The target is a winged helix-turn-helix domain-containing protein from Bacteroides. Its binding site spans strands, their adjoining loops and the start of a helix, and the binder is an 80-residue miniprotein.

Target sequence: MEIHLANLRYVYDSHEFYVDDRKIQVRPQSASLLLLFLKAPYYTVTKEEIISSLWRQGDSNAGDRVRRALSDLRAFFRENSVNLSIESSGYVHSLAVLKR

Starting binder: QKTVRQPLEANGTATARWRDAKGNGHVLVAEPIDPKEPDAVRGTHYIIDAETFRPREVGEVPAERRDNIVTLTVPAAFVQ

Predicted starting complex, target first:
């Protein structure tokens, strides 16, 4: 079983990510966040969903950690030529497919 | 107009989701305004485009917290 979005593919059985059919390494936090998006309805997650998924406890620094995690995932998309963007509006964040 | 009832999450927020007839996603978020007044909440409505998945903030919606339940109100046109 696999998840496909744009040029990104995730294989459940092996827990592997591919971009344009090349296997890529994803840092653990970025992998967790990416999977949270990929499994979410409309590929949309809230700030709270990110916090509870990535960290067991929310605190006053959770917002900074969310911003950092999203920034790291954006950098991963750029570095690996993934045709996805993270679009944000207030409390919600979505993976959007970049058009060619 | 329609009301949506949603229990609070552990972090003090409430989130409701649905899909409209056109397939667009809707998200309501209620969050506390003032740490000194935990019953004071603000509701915000977002629409996620069915085709692009880009979120857009529509605006504030009436939100009221009673106990651990938040009631949010949206125009009925968004709930069909």
């Amino acid at each position: 079983m696999e998840i496909h979005l744009a040029n990104l593919r995730y294989v459940y059985d092996s827990h592997e990510f591919y971009v344009d059919d090349r296997k890529i390494q994803v840092r653990p936090q970025s992998a967790s966040l990416l999977l949270l998006f990929l499994k979410a309805p409309y590929y949309t997650v809230t700030k709270e969903e990110i916090i509870s998924s990535l960290w067991r406890q929310g605190d006053s620094n959770a917002g900074d950690r969310v911003r950092r995690a999203l920034s790291d995932l954006r950098a991963f998309f750029r570095e690996n030529s993934v045709n996805l963007s993270i679009e944000s509006s207030g409390y919600v964040h979505s993976l959007a497919v970049l058009k060619r | 107009q329609k009301t949506v009832r949603q229990p609070l999450e552990a972090n003090g927020t409430a989130t409701a989701r649905w899909r409209d007839a056109k397939g667009n996603g809707h998200v309501l978020v209620a969050e506390p305004i003032d740490p000194k007044e935990p019953d004071a909440v603000r509701g915000t409505h977002y629409i996620i485009d069915a085709e692009t998945f880009r979120p857009r903030e529509v605006g504030e919606v009436p939100a009221e917290r009673r106990d651990n339940i938040v009631t949010l109100t949206v125009p009925a046109a968004f709930v069909q």

Every structure and binding verdict here comes from computation, not from experiment. Mutations are always in the binder, and each variant is compared with its parent, the best design up to that point.

## Variant 1

With leucine in place of Arg19, glutamine in place of Glu31 and lysine in place of Tyr46, is the predicted effect on binding a gain, a loss or neutral?

Result: A predicted loss. The parent's Tyr46, on strand 4, lies against target Ser89, Gly90 and Val92 and hydrogen-bonds to the backbone of target Tyr91. The variant cannot be placed reliably. Losing that ring is a plausible cause, though the other mutations may contribute.

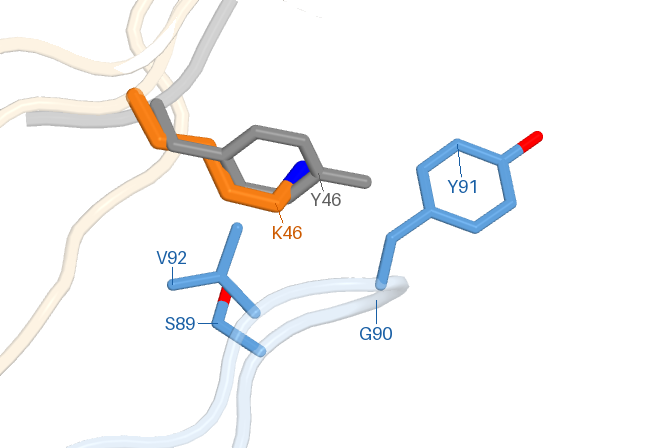
Lysine (orange, new) in place of Tyr46 (gray, old), with target Ser89 through Val92 (blue). Only one of the repeated predictions is pictured each time, with dashes for its possible hydrogen bonds; some don't hold up in repeat predictions, and the text doesn't count them.

## Variant 2

Which way does predicted binding move with lysine in place of Arg54?

Result: Essentially neither way. Arg54, on strand 5, forms a salt bridge with target Glu87. Lysine keeps the charge, but the variant's placement is too uncertain to show whether the bridge survives.

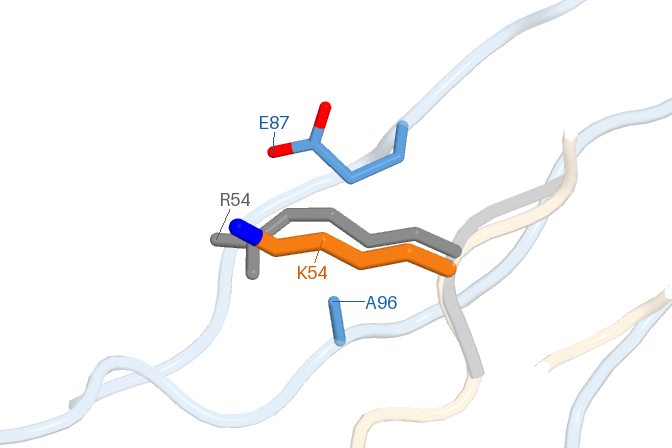
Lysine in place of Arg54, with target Glu87 and Ala96.

## Variant 3

Could leucine in place of both Val29 and Phe53, with lysine in place of Pro55, tighten the modelled hold?

Result: No, a looser hold is predicted. On strand 5, Phe53 rests against target Tyr42 and Tyr43, while Pro55 nestles among target Glu87, Ser88, Ser89, Val92 and Ser94. Val29 makes no lasting contact, so the strand 5 mutations are likelier causes, but no dependable complex emerges to confirm this.

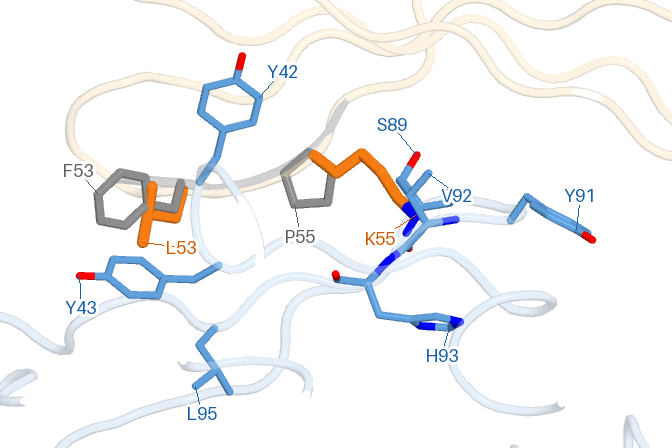
Lysine in place of Pro55 and leucine in place of Phe53, overlaid on the parent's pose, with target Tyr42, Tyr43, Ser89 and Val92.

## Variant 4

Gain, loss or neutral: what is predicted for threonine in place of Arg19 with leucine in place of Arg54?

Result: Neutral. Thr19, on strand 2, keeps the contact with target Tyr42 and adds a hydrogen bond to it. Leu54 still touches target Glu87 but cannot form a salt bridge. Either that bridge matters little or the mutations offset each other.

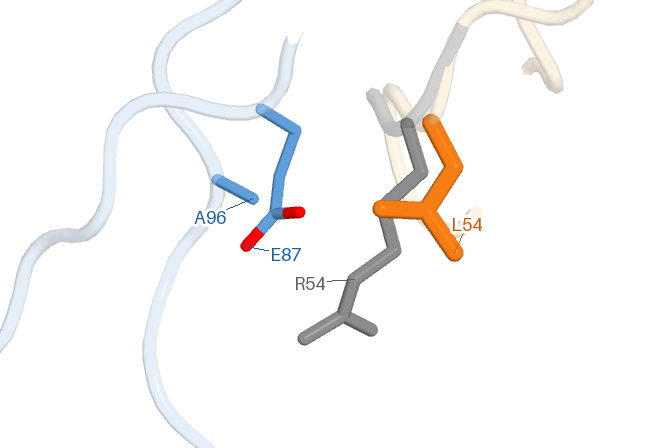
Leucine in place of Arg54, with target Glu87 and Ala96.

## Variant 5

In which direction do glycine in place of Arg17 and arginine in place of Tyr46 shift computed binding?

Result: Downward, and the binder's position becomes uncertain. The parent's Arg17, on strand 2, hydrogen-bonds to the backbone of target Thr44 and pairs with target Glu49. Glycine has no side chain for either job and tends to destabilize strands. The Tyr46 ring also goes, so the effects cannot be separated.

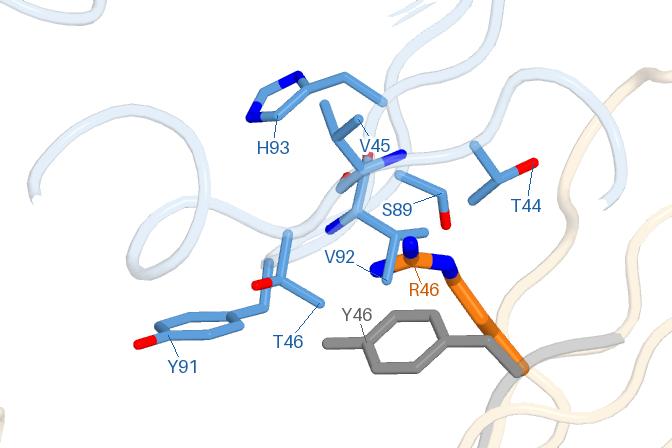
Arginine in place of Tyr46, overlaid on the parent's pose, with target Thr44, Ser89, Tyr91 and Val92.

## Variant 6

Is a tighter hold expected with leucine in place of Arg19 and histidine in place of Pro55?

Result: No, a looser one is expected. Histidine may be too bulky for proline's seat by target Ser89 and Val92. The complex is poorly defined, however, and replacing Arg19 beside target Tyr42 could also matter.

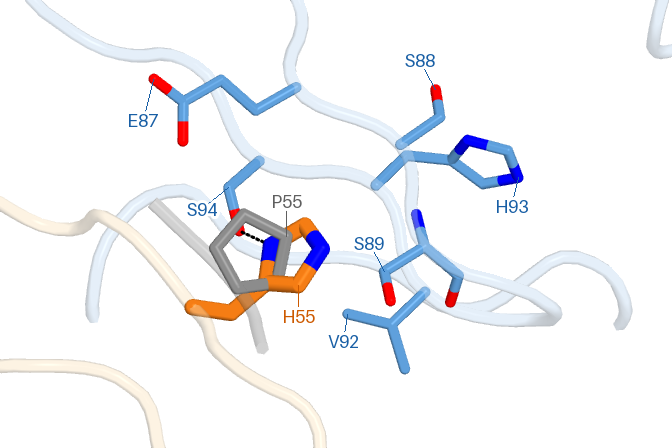
Histidine in place of Pro55, with target Glu87, Ser89, Val92 and Ser94.

## Variant 7

Does isoleucine in place of Thr15 count as a gain, a loss or neutral for predicted binding?

Result: Neutral. Thr15, on strand 2, only grazes target Thr46, whereas the larger isoleucine settles against it. The extra packing brings no clear benefit, and the starting binder remains the parent.

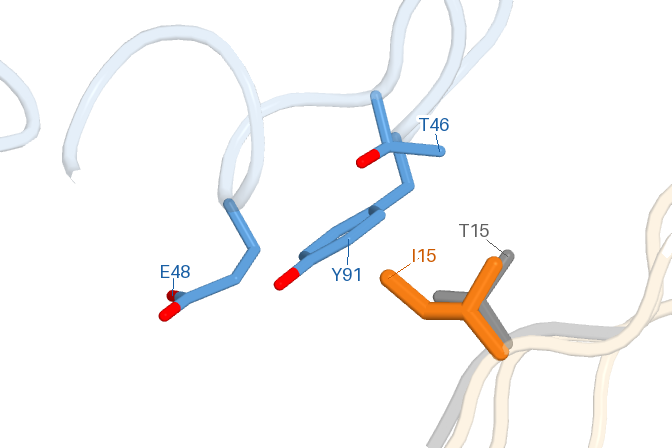
Isoleucine in place of Thr15, with target Thr46, Glu48 and Tyr91.

## Variant 8

Which way does asparagine in place of Phe53 move predicted binding?

Result: Upward, by a large margin. Phe53 lies against target Tyr42 and Tyr43, with a backbone hydrogen bond to target Ser94. Asn53 instead hydrogen-bonds to the backbone of target Tyr42 and Leu95, and binder Arg17 gains contact with target Pro41. An amide can both donate and accept hydrogen bonds, which probably suits these backbone groups better than a nonpolar ring. This variant becomes the parent.

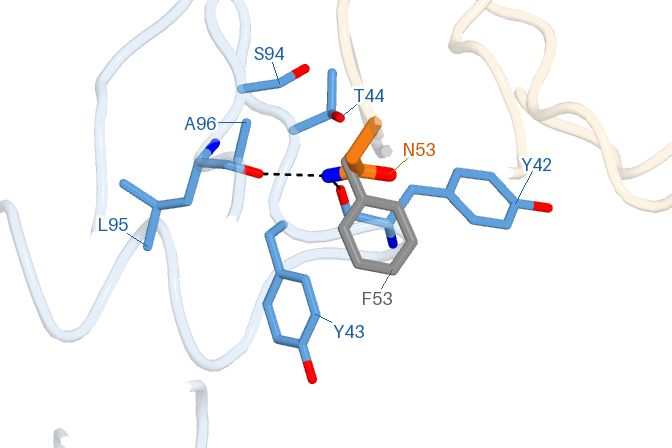
Asparagine in place of Phe53, with target Tyr42, Tyr43, Ser94 and Leu95.

## Variant 9

Could tryptophan in place of Glu31, asparagine in place of Pro55 and histidine in place of Glu57 strengthen the modelled grip?

Result: No, it is predicted to be much looser. Trp31, on strand 3, still meets target Tyr91. Asn55 trades proline's broad packing for hydrogen bonds to target Glu87, Ser89 and Ser94, while His57 loses the backbone hydrogen bond to target Ser89. The new polar contacts apparently fail to repay what is lost.

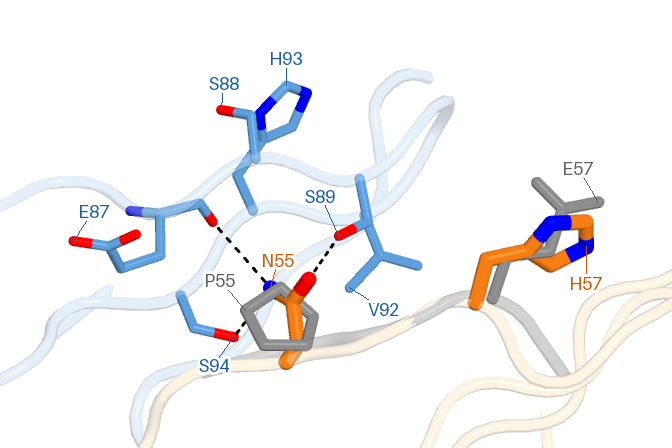
Asparagine in place of Pro55 and histidine in place of Glu57, with target Glu87, Ser89 and Ser94.

## Variant 10

Is glutamate in place of Arg19 a computed gain, a loss or neutral?

Result: A computed loss. Both side chains lean on target Tyr42, but other contacts shift. Binder Asn53 gives up its bond to the target Tyr42 backbone and engages target Ser94 and Ala96, while binder Arg17 leaves target Pro41. This rearrangement may outweigh a new hydrogen bond from binder Asn11 to target Glu48.

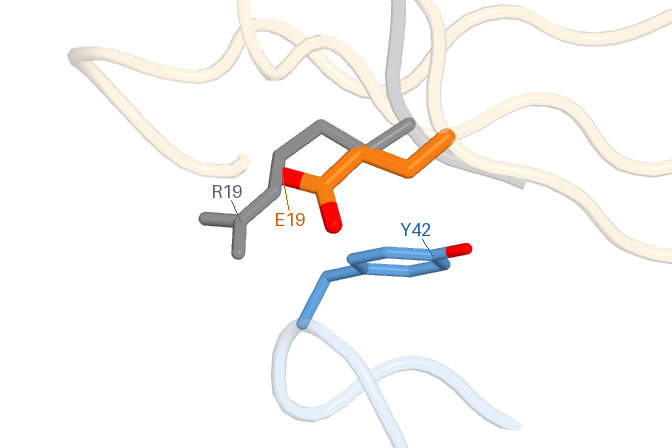
Glutamate in place of Arg19, with target Tyr42.

## Variant 11

In which direction does modelled binding go with isoleucine in place of Gly25?

Result: Sharply downward. Gly25, on strand 3, scarcely reaches target Tyr42. Isoleucine presses against it, and the backbone hydrogen bond from binder Trp18 to that tyrosine disappears. Glycine probably leaves the room needed for a close approach.

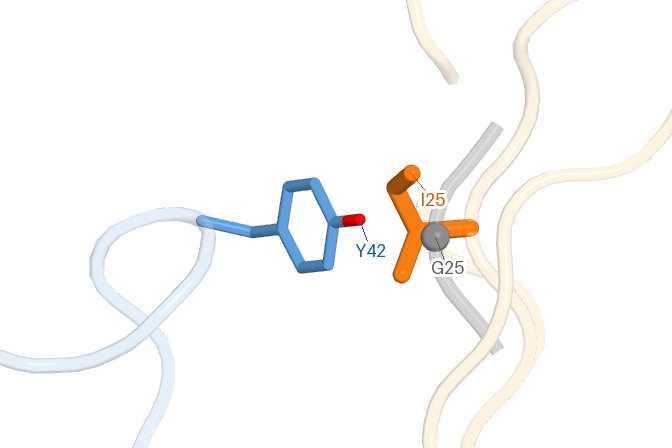
Isoleucine in place of Gly25, with target Tyr42.

## Variant 12

Could valine in place of Ile48 and arginine in place of Glu57 give a tighter predicted hold?

Result: Yes, a tighter hold is predicted. Val48, on strand 4, retains the packing against target Tyr42 and Thr44, and Arg57, on strand 5, retains the backbone bond to target Ser89. Binder Asn11 gains a hydrogen bond to target Glu48, but contacts at the mutated positions do not explain the improvement. Both mutations carry forward.

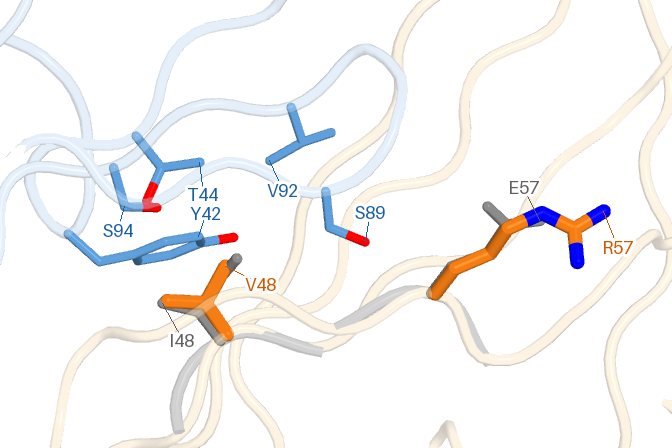
Valine in place of Ile48 and arginine in place of Glu57, with target Tyr42, Thr44 and Ser89.

## Variant 13

For glutamate in place of Gln6 with valine in place of Ala30, is the prediction gain, loss or neutral?

Result: A predicted gain. Neither position, on strands 1 and 3, steadily touches the target before or after, and binder Pro55 loses contact with target Ser94. The contacts leave this gain unexplained. Both mutations join the parent.

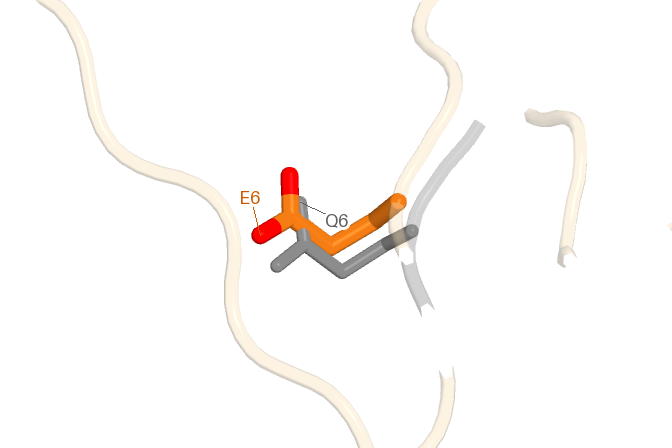
Glutamate in place of Gln6, with no target residue near enough to show.

## Variant 14

Which way does computed binding shift with tyrosine in place of Trp18 and arginine in place of Val48?

Result: Steeply downward, with no trustworthy placement of the binder. In the parent, the Trp18 backbone on strand 2 bonds to target Tyr42, and Val48 sits against target Tyr42 and Thr44. Arginine may force a long, charged group into a snug space, or losing tryptophan may unsettle the binder's fold.

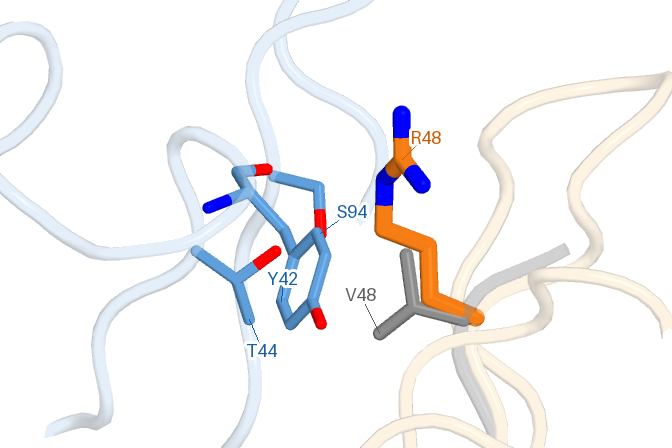
Arginine in place of Val48, with target Tyr42, Thr44 and Ser94.

## Variant 15

Might lysine in place of Arg17, proline in place of Arg19 and tyrosine in place of Arg54 tighten the modelled hold?

Result: No, the modelled hold loosens. Lys17 preserves arginine's contacts, but Pro19 nearly loses touch with target Tyr42. Tyr54 lies against target Glu87 and Ala96 without the salt bridge. Proline lacks a backbone NH and may distort strand 2, though its effect is not isolated.

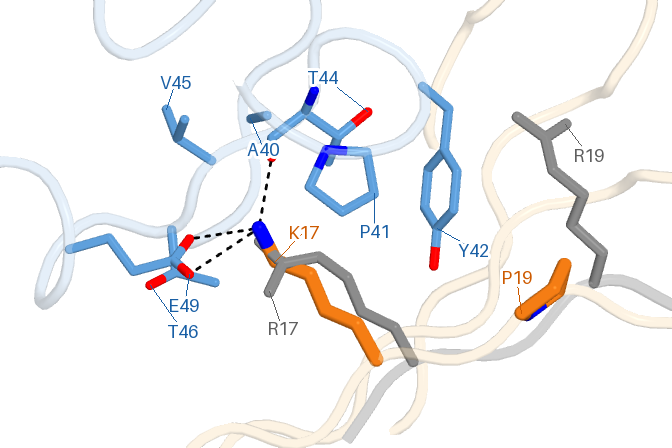
Lysine in place of Arg17 and proline in place of Arg19, with target Pro41, Tyr42, Thr44 and Glu49.

## Variant 16

Do methionine in place of Val29 and histidine in place of Arg56 amount to a predicted gain, a loss or neither?

Result: A predicted loss. Position 56 only brushes target Ser89 either way. Met29, on strand 3, reaches target Tyr91, while binder Glu31 loses its hydrogen bond and packing there and binder Val27 leaves target Val92. The longer side chain seems to displace useful neighbours.

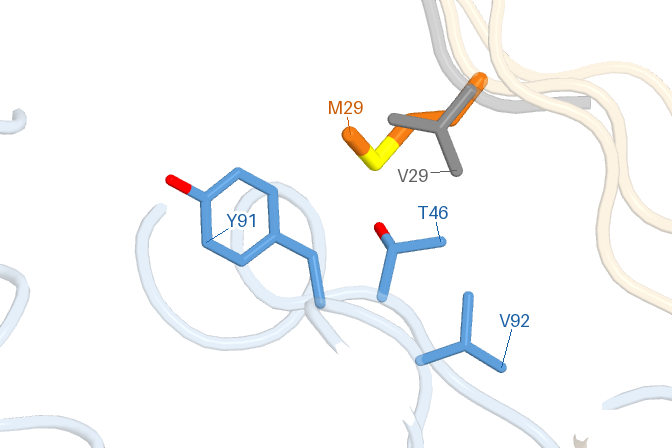
Methionine in place of Val29, with target Thr46, Tyr91 and Val92.

## Variant 17

Where does predicted binding head with lysine in place of Arg17, valine in place of Arg19 and arginine in place of Glu31?

Result: Upward. Lys17 keeps the contacts with target Pro41, Thr44 and Glu49, and Val19, a good strand former, stays against target Tyr42. Arg31 maintains the hydrogen bond and packing with target Tyr91 and adds a salt bridge to target Glu48, despite the positive target Lys47 nearby. Binder Thr15 also settles onto target Thr46. The charge reversal is an appealing explanation, but it is not tested alone. All three mutations are kept.

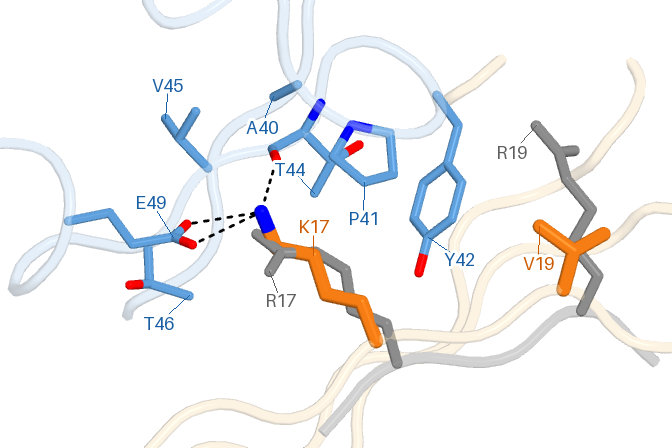
Lysine in place of Arg17 and valine in place of Arg19, with target Pro41, Tyr42, Thr44 and Glu49.

## Variant 18

Could methionine in place of Thr15 and asparagine in place of Val19 firm up the computed hold?

Result: No, a looser hold is computed. Met15 meets target Glu49 instead of Thr46, while Asn19 remains against target Tyr42. Both mutations remove beta-branched residues, which may make strand 2 less stable. Neither is kept.

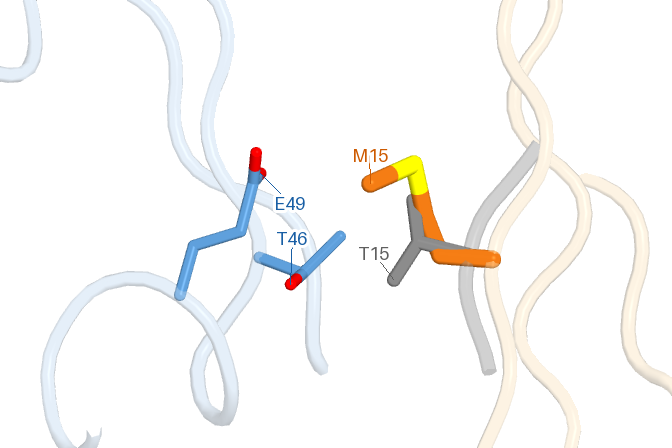
Methionine in place of Thr15, with target Thr46 and Glu49.

## What the predictions favor

Variant 17 is the best design overall, with far better predicted binding than the start. It carries Glu6, Lys17, Val19, Val30, Arg31, Val48, Asn53 and Arg57.

Final binder: QKTVREPLEANGTATAKWVDAKGNGHVLVVRPIDPKEPDAVRGTHYIVDAETNRPRRVGEVPAERRDNIVTLTVPAAFVQ

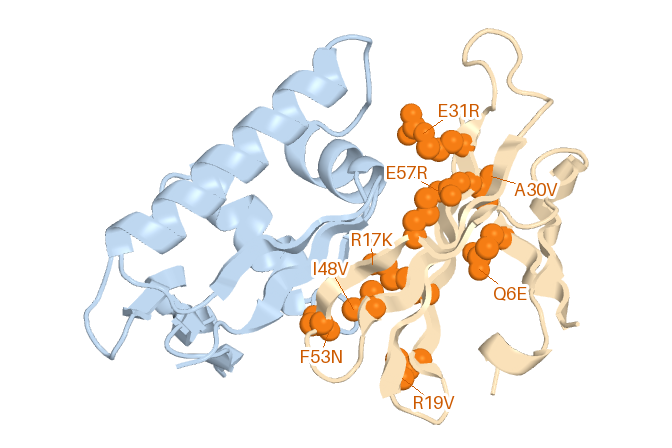
The final complex, with the target pale blue, the binder pale orange and side chains that differ from the start as orange spheres.

Around target Tyr42, the predictions favor backbone hydrogen bonds and compact side chains. The clearest preferences are asparagine at binder position 53, which reaches the backbone of target Tyr42 and Leu95, and glycine at 25, which appears to let binder Trp18 make its backbone bond. Valine fits at binder positions 19 and 48.

Facing target Glu48 and Glu49, the favored design offers positive charge, with arginine at binder position 31 and lysine at 17, where arginine makes the same contacts. Along target Glu87 through Val92, it keeps the binder's Tyr46 ring, compact Pro55 and backbone bond from position 57. Every variant replacing Tyr46 or Pro55 fares worse, although always alongside other mutations. Binder position 54 appears more tolerant.

The predictions argue against bulk at binder position 25 and glutamate at 19 and, less directly, against proline at 19, methionine at 29 and arginine at 48. Above all, they discourage adding a contact at the expense of the hydrogen bonds and close packing around target Tyr42 and Tyr91.